# Mutating a nanobody against an FHA domain protein

The starting design was a 122-residue nanobody set against the strands and neighbouring loops of an FHA domain-containing protein from Microcoleaceae. All structures and outcomes here are model predictions, plausible but untested by experiment.

Target: MSNSFGIDTPPGLNRFTPDTAQLQVLNGPGAHRIFPLNQMRIVIGRNDPPNIKVDINLTDCEIGSPPAISRRHAEIEWVGCNLQIVDLGSSNGTFVDGEKLSPVIPNQPSSPVSLKPGSQVKLGNLKFEVIINE

Starting nanobody: QVQLQESGGGLVQAGGSLRLSCAASGTIVSRRTVGWYRQAPGKERELVASIYRNGYLNYADSVKGRFTISRDNAKNTVYLQMNSLKPEDTAVYYCAVILSRYTGGGIPEEYWGQGTQVTVSS

Folding the sequences together gives this model.
């Protein structure tokens, strides 16, 4: 866990962890909202009760109509200290730093892409930045 | 302790310009998300413009092309340049520093200034 209270951080301490990592919305009605990335596996999308419940629900962040976010849009996973994202077959795509995530095999989730502090993520037209809890 | 001081408001004729300033202490604006909001009488406060720590800029549709948010890191100050002002831009304008700590429901903790009045006459 990083020390974000203004005290010196010990050398070599990893400050990008499940306890500190967050995803911040940059546009749309959800601008400024933040979501902790504090689970080993995090599904991002749009709830469709009672059958679909995701870990990060973007229903209230949708830009316009019809919804551009798929119900199961993307998945973020911690693999050790490495944070990775895959597209789960979304209709409007997942992008990291402007590059669209593409499946290696048609109709499968995309290959994973690493995320770091400052990474820009886009799900359809909804934009995010990966940040650290201060 | 974070403190924000807005200035630069006033009375201006339609078509005119104003530049609002938000001087910050107790925080470094280049390391924060900073937003300008406005609230007209009888209306809810609305987000007008944001500048994110990575430099991304976001604007409400009603002000795109007319308003520009910027920051001066040396002065620890965020600006809102407002051009081609319209009577519907009349409001109290507030700056807010958005923390990376949230209070639940995805809503981050915020620090707010006291506001500055902008009045645009016909």
């Amino acid at each position: 866990m990083s020390n974000s209270f203004g005290i010196d951080t010990p050398p070599g301490l990893n400050r990008f962890t499940p306890d500190t990592a967050q995803l911040q919305v940059l546009n749309g009605p959800g601008a400024h909202r933040i979501f902790p990335l504090n689970q080993m596996r995090i599904v991002i999308g749009r709830n469709d009760p009672p059958n679909i419940k995701v870990d990060i629900n973007l229903t209230d962040c949708e830009i316009g109509s019809p919804p551009a976010i798929s119900r199961r849009h993307a998945e973020i996973e911690w693999v050790g200290c490495n944070l990775q994202i895959v597209d789960l077959g979304s209709s409007n795509g997942t992008f990291v730093d402007g590059e669209k995530l593409s499946p290696v095999i048609p109709n499968q989730p995309s290959s994973p892409v690493s995320l770091k502090p400052g990474s820009q993520v886009k799900l359809g037209n909804l934009k995010f930045e990966v940040i650290i809890n201060e | 302790q974070v403190q924000l001081q807005e200035s630069g408001g006033g009375l201006v004729q339609a078509g005119g310009s104003l530049r609002l300033s938000c001087a910050a202490s107790g925080t470094i604006v280049s390391r924060r998300t900073v937003g300008w909001y406005r609230q007209a009488p009888g209306k809810e406060r609305e987000l007008v413009a944001s500048i994110y720590r990575n430099g991304y800029l976001n604007y409400a549709d009603s002000v795109k092309g007319r308003f520009t948010i910027s920051r001066d890191n040396a002065k620890n100050t965020v600006y809102l340049q407002m051009n081609s002002l319209k009577p519907e831009d009349t409001a109290v304008y507030y700056c807010a520093v958005i923390l990376s700590r949230y209070t639940g429901g995805g809503i981050p903790e915020e620090y707010w200034g006291q506001g500055t009045q902008v009045t645009v006459s016909s």

Residues are numbered sequentially along each chain, without an antibody numbering scheme.

Target His32 sat at the centre of the interface, surrounded by binder Thr33, Tyr37, Leu47, Ser50, Tyr52, Ile98 and Pro108. CDR2 lay across target Leu26, Asn27, Lys127, Glu129 and Ile131, while CDR3 ran along target Arg33, Ile34 and Pro36. Binder Arg32 and Arg53 formed salt bridges with the target's terminal Glu134.

## Tyr52Thr, Tyr56Asn and Gly106Ser

Predicted affinity fell sharply from the starting level, and the design could not be placed reliably. In CDR2, Tyr52 had packed against target Gln24, Leu26 and His32, and Tyr56 against Leu26 and Lys127. Small polar replacements probably could not cover that surface. Serine may also have disturbed the backbone hydrogen bond between CDR3 Gly106 and target Ile34.

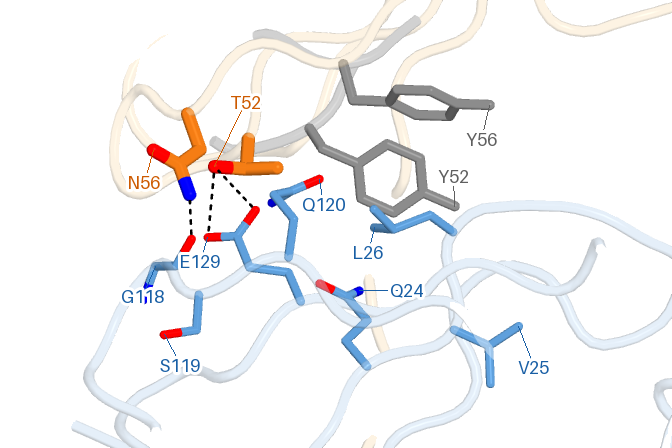
Tyr52Thr and Tyr56Asn near target Gln24, Leu26 and Glu129, with old side chains gray, new ones orange and target residues blue. In every panel, a dashed line is a polar contact in that particular model; some don't hold up in repeat predictions, and the text doesn't count them.

## Arg32His, Gly105Asp and Gly106Asp

This design lost much of its predicted affinity and had no dependable pose. Histidine, mostly uncharged, was a poor substitute for CDR1 Arg32 in its salt bridge with target Glu134. The glycines had hydrogen-bonded through their backbones to target Arg33 and Ile34, and adjacent aspartates may have strained that stretch of CDR3.

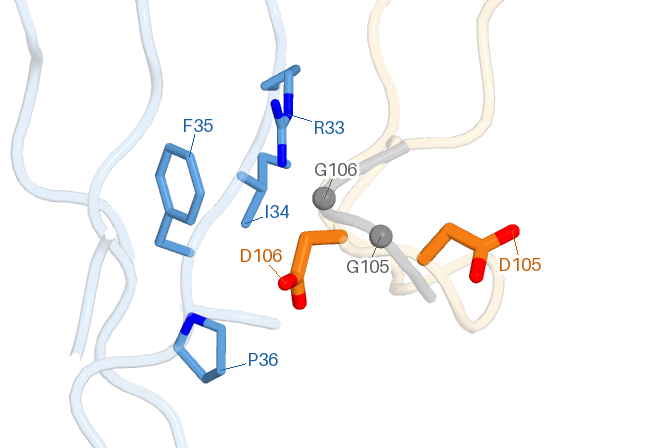
Gly105Asp and Gly106Asp beside target Arg33, Ile34 and Pro36.

## Ile28Thr, Asn54Ser and Leu99Ile

Predicted affinity rose, and this design became the current lead. In CDR2, Asn54 had only rested against target Glu129, whereas Ser54 hydrogen-bonded to it, a natural pairing of hydroxyl and carboxylate. Residue 28 stayed off the target and residue 99 only grazed it. Binder Arg32 and Arg101 gained packing against target Glu134, while Ser100 and Gly105 lost hydrogen bonds. The serine was a plausible contributor, but its effect was not isolated.

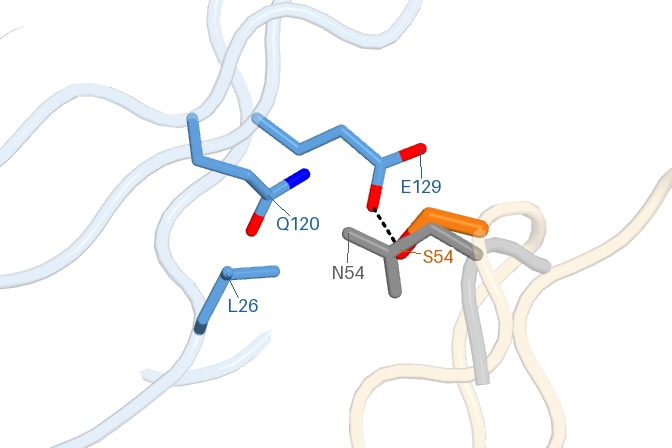
Asn54Ser near target Leu26, Gln120 and Glu129.

## Val29Phe, Tyr52Phe and Ser54Asn

Predicted affinity held about level, so the lead was kept. Phe52 still packed against target Gln24, Leu26 and His32 but, having no hydroxyl, lost the hydrogen bonds to the target backbone. Asn54 hydrogen-bonded to target Glu129 this time, and residue 29 stayed clear of the interface. The ring appeared to matter more than the hydroxyl, although new CDR3 contacts with target Ile34 and Glu134 may have compensated.

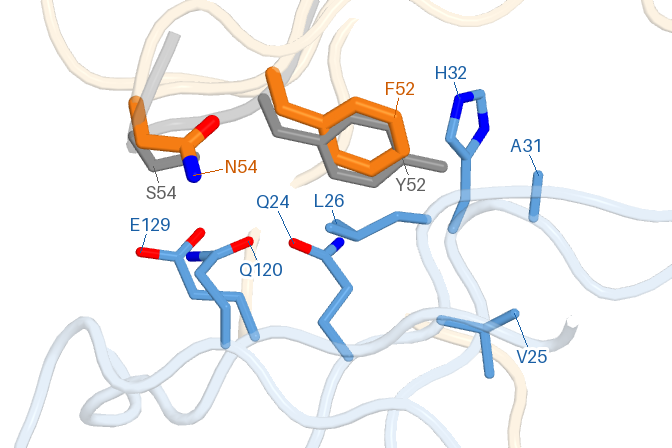
Tyr52Phe and Ser54Asn with target Val25, Leu26, His32 and Glu129.

## Tyr56Arg, Ile98Val and Ser100Gly

A large fall in predicted affinity followed, with no trustworthy pose. Arginine put a positive charge where Tyr56 had packed against and hydrogen-bonded to target Lys127, inviting repulsion. In CDR3, valine shortened a side chain that touched target His32, and glycine may have loosened the loop.

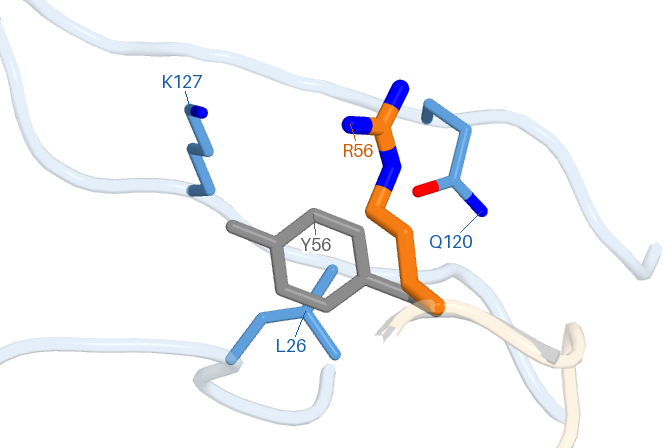
Tyr56Arg laid onto the earlier design's pose, near target Leu26, Gln120 and Lys127.

## Thr33Ala, Asn58Asp and Ser100Thr

Predicted affinity dropped steeply, leaving the pose uncertain. Alanine removed the CDR1 hydroxyl that had hydrogen-bonded to target Gln24. Aspartate added charge where CDR2 met target Asn27, and threonine added a branch at lightly engaged position 100. Any of these could have been responsible.

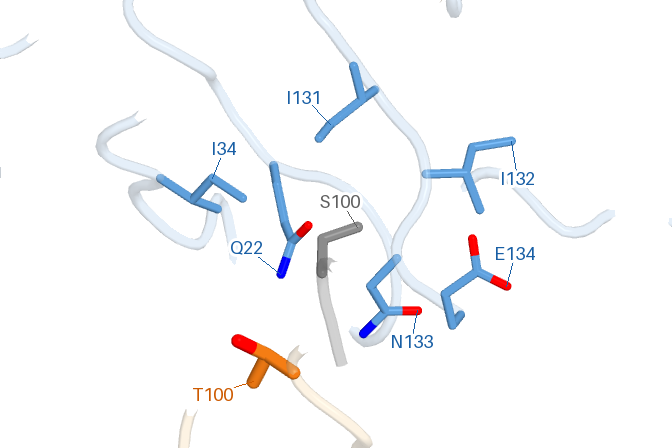
Ser100Thr laid onto the earlier design's pose, near target Gln22, Ile34 and Asn133.

## Arg31Lys, Tyr52Leu and Tyr102Thr

The design fell far below the lead in predicted affinity and found no clear placement. Arg31 had only brushed target Glu134, and Tyr102 had no persistent contact in the lead. Suspicion therefore rested on Leu52, which offered neither a flat ring nor a hydroxyl to target Val25, Leu26 and His32.

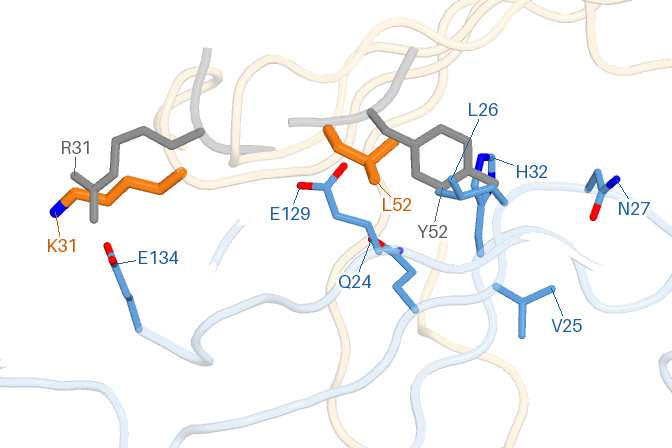
Tyr52Leu and Arg31Lys with target Leu26, His32 and Glu134.

## Ile99Thr

This single CDR3 mutation raised predicted affinity and was carried forward. Ile99 had grazed target Glu134, and Thr99 just as lightly touched Ile34, so direct contact did not explain the gain. The loop may have settled differently: Ser100 now packed against target Asn133 and Gly105 regained its backbone hydrogen bond to target Arg33, though Arg101 left Glu134.

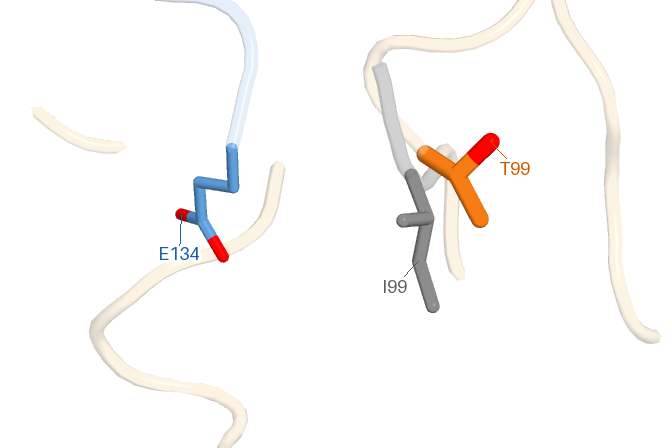
Ile99Thr near target Glu134.

## Tyr52Met

Predicted affinity fell heavily, and no convincing pose remained. Tyr52 had packed against target Gln24 through Leu26 and His32 while hydrogen-bonding to the target backbone. Since phenylalanine had been tolerated in an earlier design, flexible methionine probably failed for want of a rigid aromatic ring.

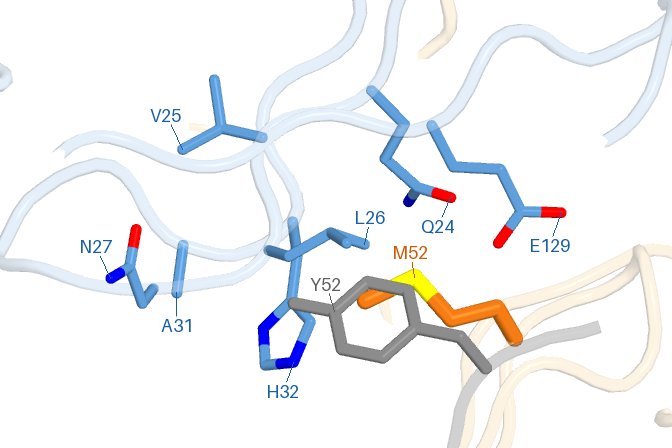
Tyr52Met among target Gln24, Val25, Leu26 and His32.

## Tyr52Phe, Ser54Asn and Ser100Arg

Here predicted affinity fell a long way. Phe52 again lost the hydrogen bonds to the target backbone, and Asn54 packed against target Glu129 without bonding. Arg100 reached target Ile34 and Ile131 and hydrogen-bonded to the Ile132 backbone, which binder Arg53 stopped doing. Competition between the arginines was a possible cause, but the earlier design that tolerated Phe52 and Asn54 also differed at positions 29 and 99.

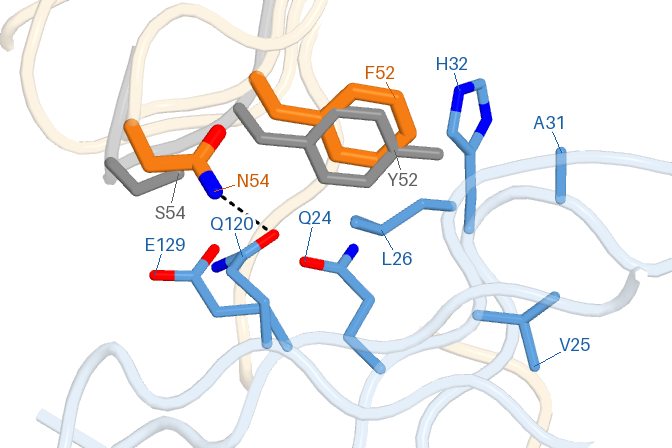
Tyr52Phe and Ser54Asn near target Gln24, Leu26, His32 and Glu129.

## Arg32Tyr, Ser100Pro and Tyr102Ser

These mutations lowered predicted affinity. Tyr32 gave up the salt bridge with target Glu134, and Ser102 touched target Ile34 but no longer reached Pro36 as tyrosine had. Pro100 preserved serine's backbone hydrogen bond to target Gln22 and its packing against Asn133, making the other mutations likelier causes.

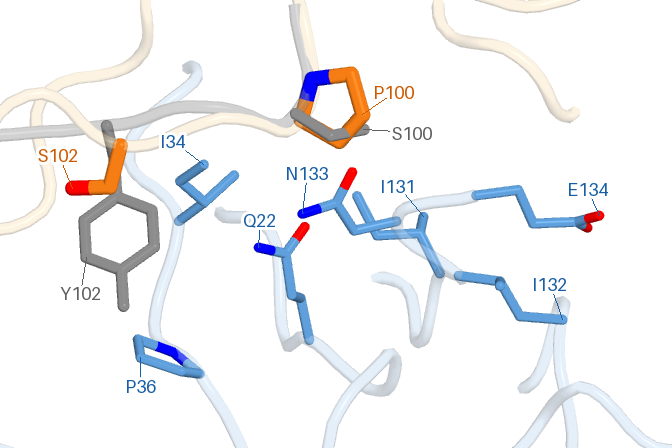
Ser100Pro and Tyr102Ser with target Gln22, Ile34, Pro36 and Asn133.

## Arg31Ser, Arg53Lys and Gly105Phe

The result was a large drop in predicted affinity. Lys53 kept the charge but lost arginine's packing against target Ile131 and hydrogen bond to the Ile132 backbone, suggesting that the guanidinium group mattered. Ser31 lost a faint contact with target Glu134. Phe105 retained the backbone hydrogen bond to target Arg33, although its bulk may have carried a cost.

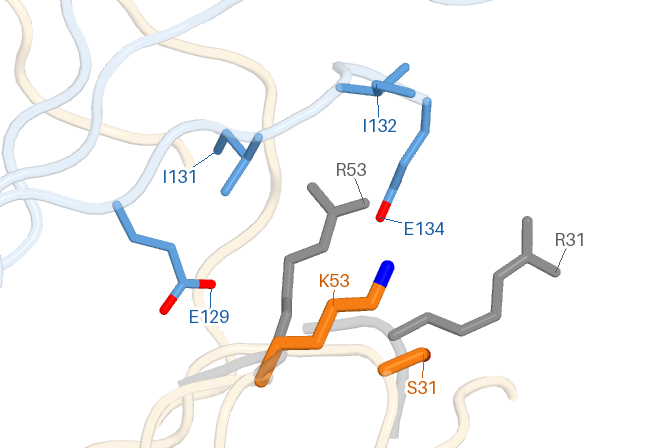
Arg53Lys and Arg31Ser near target Ile131, Ile132 and Glu134.

## Asn58Leu, Ser100Pro and Thr103Arg

Predicted affinity rose, making this design the current lead. Leu58 packed against target Asn27 as asparagine had, Pro100 kept its contacts with target Gln22 and Asn133, and residue 103 stayed off the target. Ser54 gained a backbone hydrogen bond to target Glu129, while Thr33 stopped packing against target His32. Proline may have stiffened CDR3 usefully, but these modest contact changes did not single out a cause.

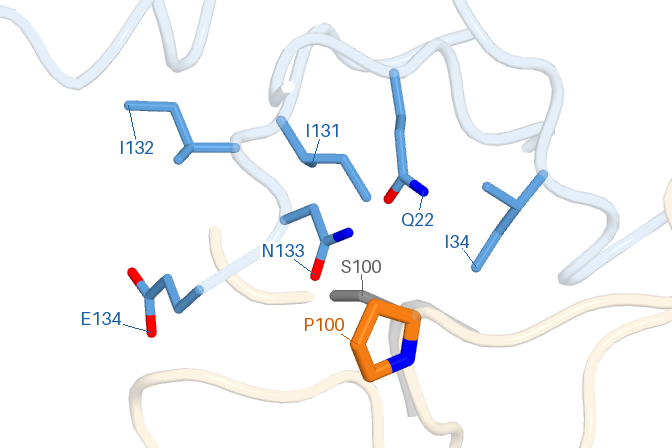
Ser100Pro beside target Gln22, Ile34 and Asn133.

## Tyr52Leu, Ser54Lys and Leu58Ile

Predicted affinity fell steeply, and the design could not be positioned with confidence. Leucine again removed the ring beside target Leu26 and His32. Lysine complemented target Glu129 in charge but may have been too long to mimic serine's hydrogen bonds. Isoleucine altered the shape facing target Asn27.

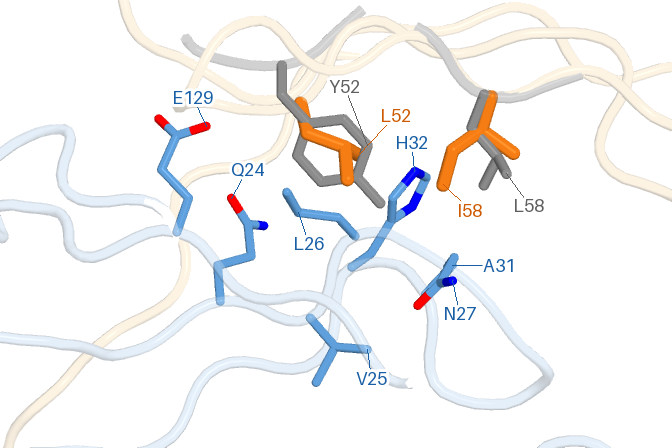
Tyr52Leu and Leu58Ile laid onto the earlier design's pose, near target Leu26, Asn27 and His32.

## Arg53Gly

Removing this side chain reduced predicted affinity. Its contacts with target Ile131 and Ile132 vanished, and its neighbours loosened: Tyr52 lost a hydrogen bond to the target Leu26 backbone, Ser54 its backbone bond to Glu129, and Tyr56 its packing against Lys127. Arg53 thus appeared to steady CDR2 as a whole.

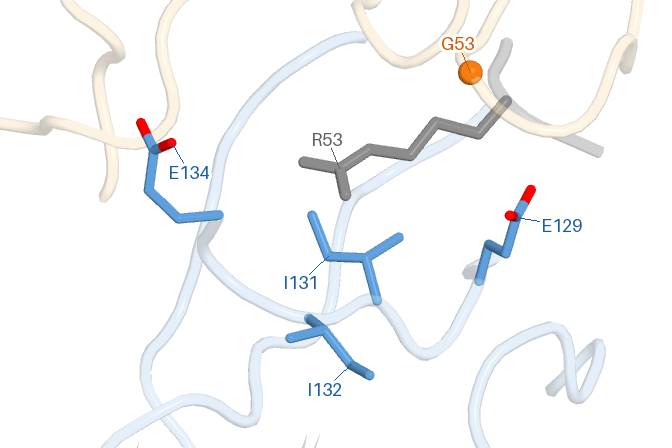
Arg53Gly near target Glu129, Ile131 and Ile132.

## The final design and what the target favors

The best design carried Ile28Thr, Asn54Ser, Leu99Thr, Asn58Leu, Ser100Pro and Thr103Arg. Its predicted affinity was far above the starting level, and its interface was modelled confidently, with binder Arg31 now supplying the salt bridge to target Glu134.

Final nanobody: QVQLQESGGGLVQAGGSLRLSCAASGTTVSRRTVGWYRQAPGKERELVASIYRSGYLLYADSVKGRFTISRDNAKNTVYLQMNSLKPEDTAVYYCAVITPRYRGGGIPEEYWGQGTQVTVSS

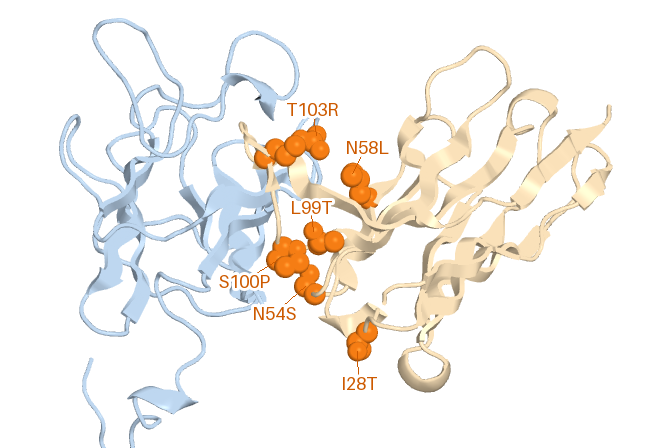
The final complex, with the target pale blue, the binder pale orange and side chains that differ from the start as orange spheres.

The predictions most clearly favored an aromatic ring at binder position 52, preferably tyrosine, against target Leu26 and His32, and arginine at 53 against target Ile131 and Ile132. Threonine was preferred to isoleucine at 99. Evidence from combined mutations supported a small hydrogen-bond donor at 54 facing target Glu129, leucine at 58 and proline at 100. It also favored keeping Thr33, Tyr56, Tyr102, the glycines at 105 and 106, the CDR1 arginines near target Glu134, and the residues enclosing target His32.

The predictions argued against non-aromatic residues at 52 and against losing Arg53. More tentatively, they disfavored positive charge at 56, arginine at 100, and bulky or acidic replacements for the CDR3 glycines.